# Side-chain edits in a minibinder against ribosomal protein bS6

The target is small ribosomal subunit protein bS6 from Synechocystis.

Target sequence: MLVNSYELMVILRPDLNEERVSQEVTKYQEFLTNNAAEEVSVKVWGKRRLAYQIRRFNDGIYVLFNFNGEGQQIALIERDMRLNDNVMRFLSIKLTPEKPEKEKKAKAVAVEA

Starting binder: GEEEEEEEEEEAREDITLLLAYYEERRRREGGVSKAEIIAEIAEYLRRRFPPRNAERFIRMLRDALRRQ

All structures and outcomes below are computed predictions, and none is measured.

1. The edit L to E at binder position 18 is predicted to fall far below the running best, here the starting design. L18, in the first helix, packs against target M9, I11, R89, F90 and L91, whereas the variant cannot be placed reliably on the target. Burying a carboxylate in this largely nonpolar patch is probably costly.

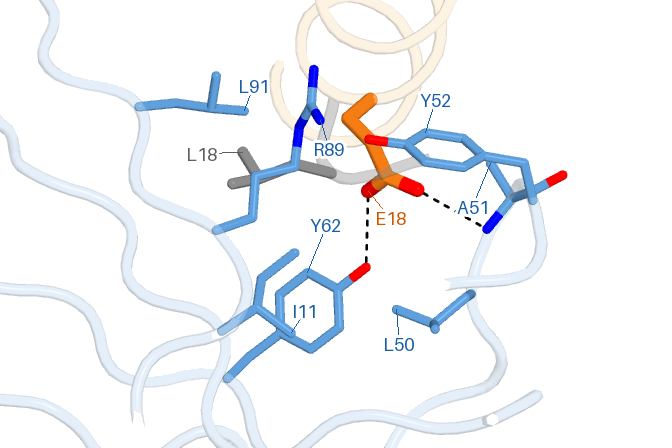
L to E at position 18 near target I11, R89 and L91, with the old side chain gray, the new one orange and target residues blue. The close-ups each come from a single predicted structure, whose polar contacts are dashed; the description keeps to bonds found in a majority of the models.

2. With R to F at position 68, the binder is predicted to bind about as tightly as the running best. R68, in the third helix, hydrogen-bonds to target Y52, while F68 makes no lasting contact. That bond appears dispensable, and the edit is not kept.

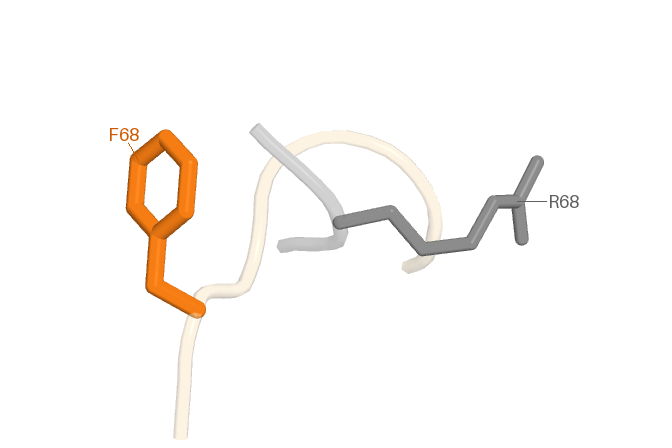
R to F at position 68, with the old binder overlaid on the new pose and no target residue near enough to draw.

3. If T to V at position 17 and R to E at position 68 are introduced, binding is expected to weaken. Binder T17 rests on target L50 and A51 and hydrogen-bonds to the backbone of Y52; the variant's placement is uncertain. Valine lacks threonine's hydroxyl, a plausible cause since design 2 tolerates losing R68, but the new charge at 68 may also matter.

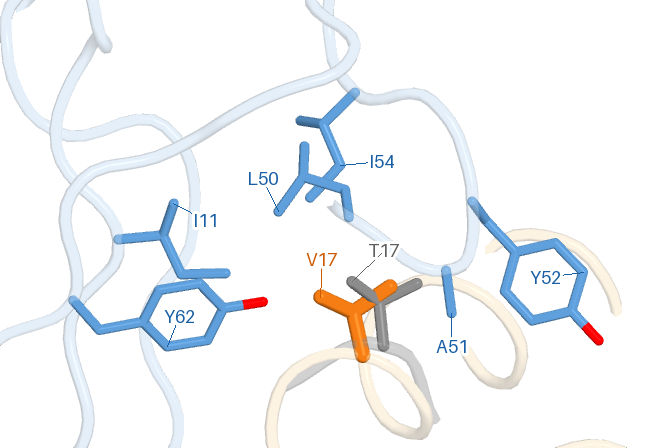
T to V at position 17 near target L50, A51 and Y52.

4. Together, E to R at position 11 and L to P at position 18 are predicted to underperform the running best by a wide margin. Binder E11 only grazes target R89, and no dependable complex emerges after the edits. Proline could distort the first helix and forfeit leucine's packing, while arginine could repel R89. Their shares cannot be separated.

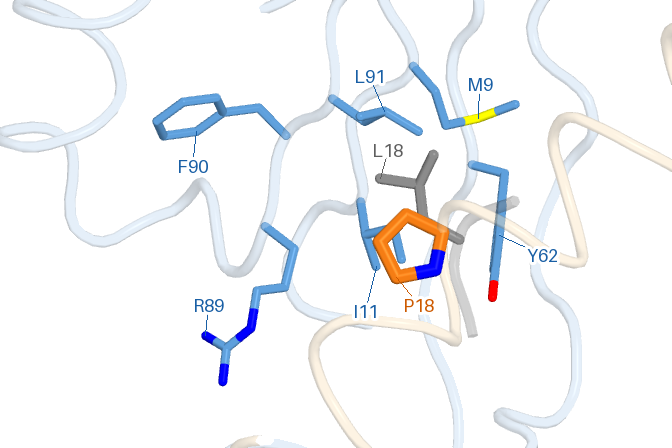
L to P at position 18 near target M9, I11, F90 and L91.

5. The design with L to M at position 18 and E to K at position 25 binds far less tightly than the running best in the prediction. Binder E25 lies against target W45 and forms a salt bridge with R48; the variant finds no convincing position. Lysine may repel R48, and flexible methionine may fit less snugly than leucine.

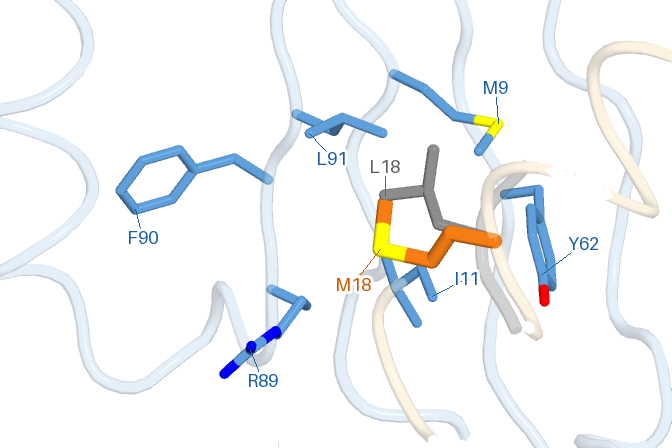
L to M at position 18 near target M9, I11, F90 and L91.

6. If R to W at position 13 and T to Y at position 17 are made, predicted binding drops sharply. Both original first-helix residues touch target Y52, one by packing and one through a backbone hydrogen bond. The variant's contacts are unresolved, but two large rings may crowd this target loop.

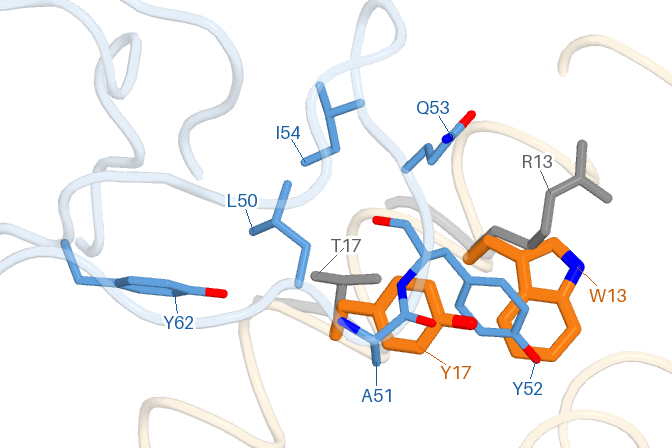
T to Y at position 17 and R to W at position 13 near target L50, Y52 and I54, with the variant overlaid on the earlier pose.

7. The pair R to F at position 29 and Y to D at position 45 is predicted to perform far worse than the running best. Binder R29 sits near the like charge of target K43, and Y45, in the second helix, packs on target L91. The new complex is poorly defined. Any relief of repulsion may be outweighed by putting aspartate against a hydrophobic residue.

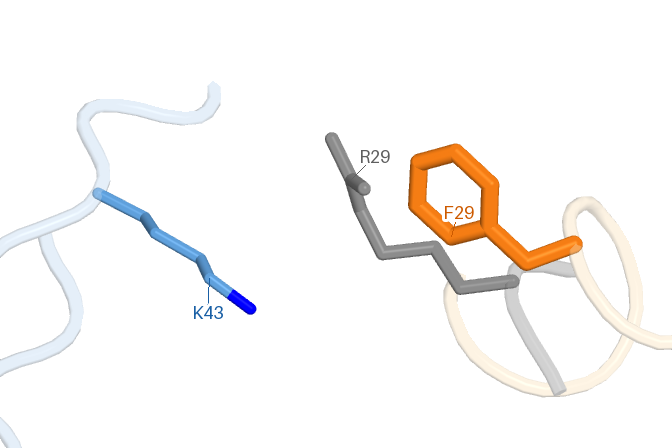
R to F at position 29 beside target K43.

8. With E to Q at both positions 30 and 41, the complex is predicted to be tighter than the running best. Neither binder position, in a loop and the second helix respectively, touches the target consistently before or after, so contacts do not explain the gain. Both edits are carried forward.

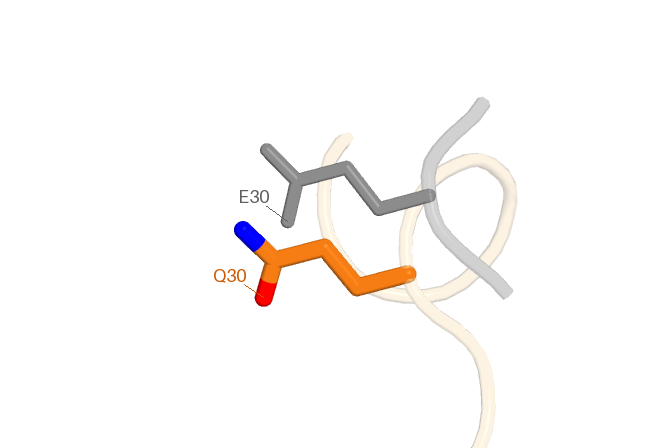
E to Q at position 30, with no target residue near enough to draw.

9. If L to F is introduced at position 18, binding is expected to weaken greatly. Leucine's packing around target M9, I11 and L91 gives way to an uncertain arrangement. Since phenylalanine is also nonpolar, this single edit suggests that the site selects for size and shape too.

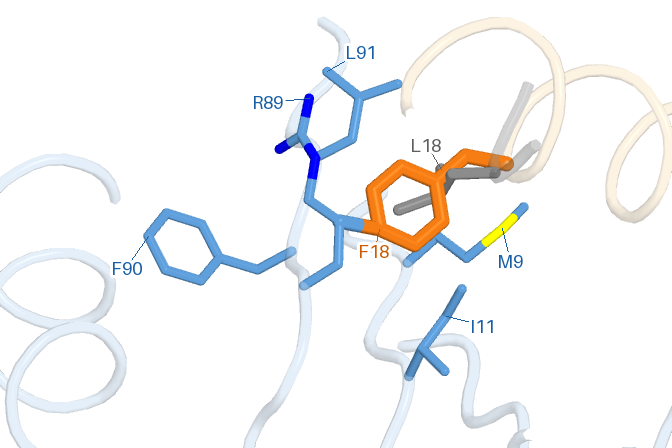
L to F at position 18 near target M9, I11, F90 and L91.

10. The edit L to K at position 19 leaves the design far behind the running best in the prediction. Binder L19 packs on target L91, and with lysine the model cannot settle on a complex. A charge probably suits this nonpolar contact poorly and may also disturb the binder's own packing.

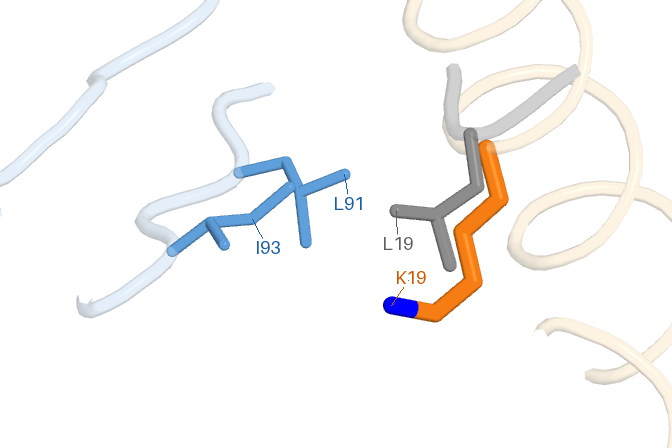
L to K at position 19 near target L91 and I93.

11. The design carrying L to Y at position 20 and Y to W at position 22 is predicted to bind much less tightly than the running best. Binder L20 only brushes target A51, while Y22 hydrogen-bonds to target E7 and packs against it, L64 and I93. The variant has no trustworthy placement; either enlarged side chain might be too bulky.

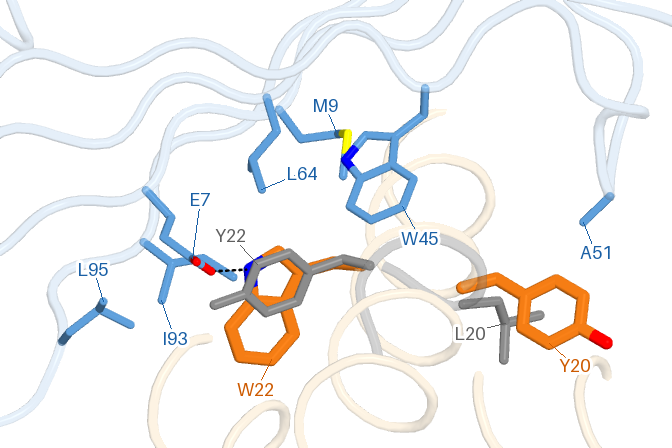
Y to W at position 22 and L to Y at position 20 near target E7, A51, L64 and I93.

12. If R to K at position 13 and Y to P at position 45 are introduced, predicted binding improves. K13 still packs on target Y52 and P45 on target L91, but the binder shifts. Binder E11 gains a backbone hydrogen bond to target R89, and A21 reaches target W45, while T17 leaves target A51. Binder Y22 leaves target L64 and trades its hydrogen bond with E7 for one to that residue's backbone. Smaller side chains may let the binder seat better, though neither edit is tested alone. Both are kept.

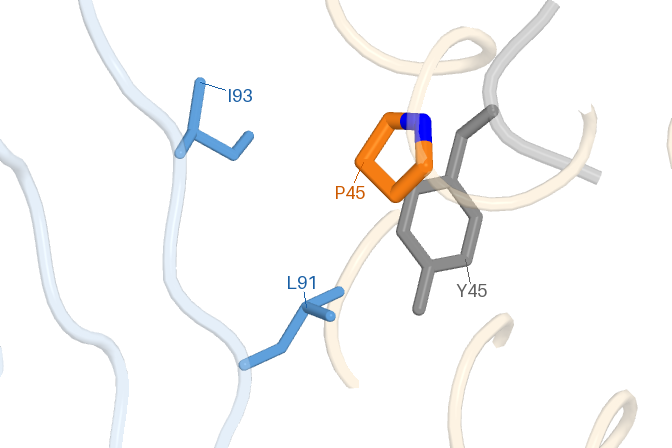
Y to P at position 45 near target L91 and I93.

13. Combined, I to G at position 42 and L to F at position 62 are predicted to trail the running best by far. Binder I42 only skims target I93, and G42, L62 and F62 make no regular contact. Yet the new E11 and A21 contacts of design 12 vanish, and Y22 reverts to its earlier ones. Altered packing between the binder's helices may be responsible.

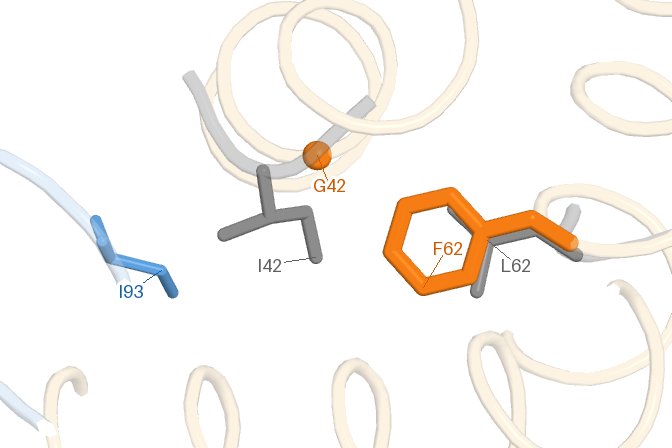
I to G at position 42 and L to F at position 62, with target I93.

14. With E to D at position 11 and D to G at position 15, the modelled complex is much weaker than the running best. Binder E11's backbone hydrogen bond and D15's salt bridge, both with target R89, disappear. The binder moves, losing the E14, T17 and A21 contacts with target I54, Y52 and W45 respectively. A new salt bridge from binder R49 to target E78 does not compensate, suggesting that the grip on R89 helps align the first helix.

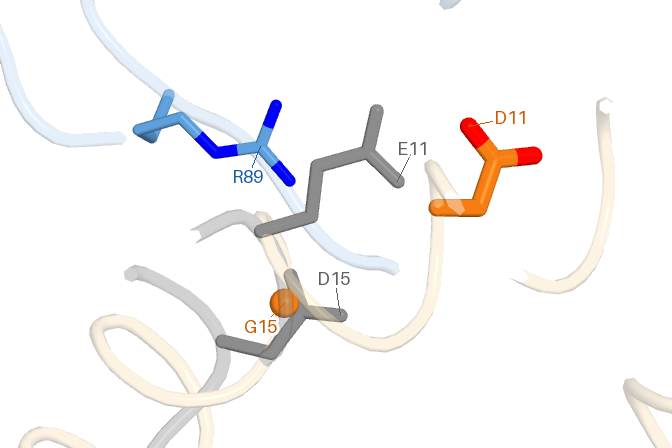
D to G at position 15 and E to D at position 11 beside target R89.

15. If Y to L is made at position 22, binding is predicted to strengthen. Leucine gives up tyrosine's hydrogen bonds to the target backbone at E7, M9 and L91, and its packing on L91, but still packs on E7, M9 and I93. Binder R26 now reaches target I93 and L95, although R28 approaches the like charge of target K43. A compact nonpolar residue may let the helix lie closer to these strands. The edit is kept.

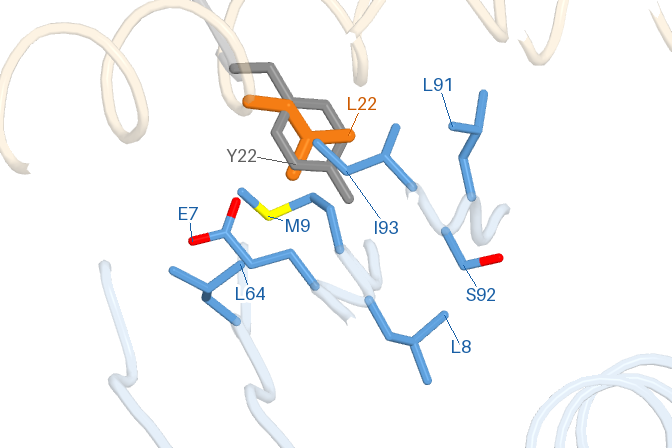
Y to L at position 22 near target E7, M9, L91 and I93.

16. The edit E to R at position 37 is predicted to match the running best. Neither residue, in the binder's second helix, keeps contact with the target, which may explain why charge reversal matters little. The edit is not adopted.

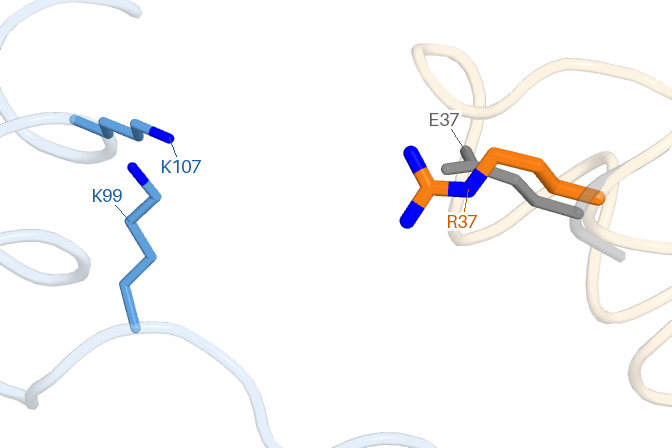
E to R at position 37, with target K99 and K107.

The best design overall is design 15, which carries K13, L22, Q30, Q41 and P45. It is predicted to bind far better than the starting design, with a confidently modelled interface.

Final binder: GEEEEEEEEEEAKEDITLLLALYEERRRRQGGVSKAEIIAQIAEPLRRRFPPRNAERFIRMLRDALRRQ

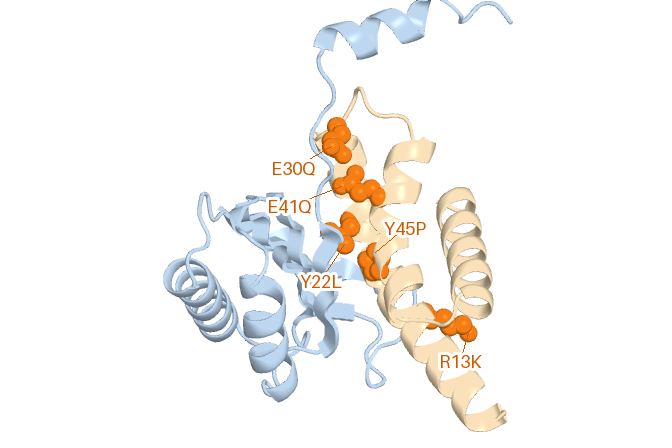
The final complex, with the target pale blue, the binder pale orange and side chains that differ from the start as orange spheres.

The predictions favor a first helix that lays medium-sized nonpolar side chains across target M9, I11, L91 and I93. Leucine is preferred at binder position 18 over glutamate or phenylalanine, at 19 over lysine and at 22 over tyrosine. P45 adds nonpolar contact from the second helix, though its benefit is seen only together with K13.

Around this core, the predictions favor acidic binder residues facing the target's positive charges: E14 and D15 at R89, E24 at R48 and E25 at K43. Binder R26 pairs with target E7, and T17 hydrogen-bonds to the backbone of target Y52. These polar roles rest on modelled contacts and paired edits, so they are less certain. The changes to avoid are charges or larger rings in the hydrophobic core and, more tentatively, bulky residues at positions 13 and 17 or glycine at 15 and 42.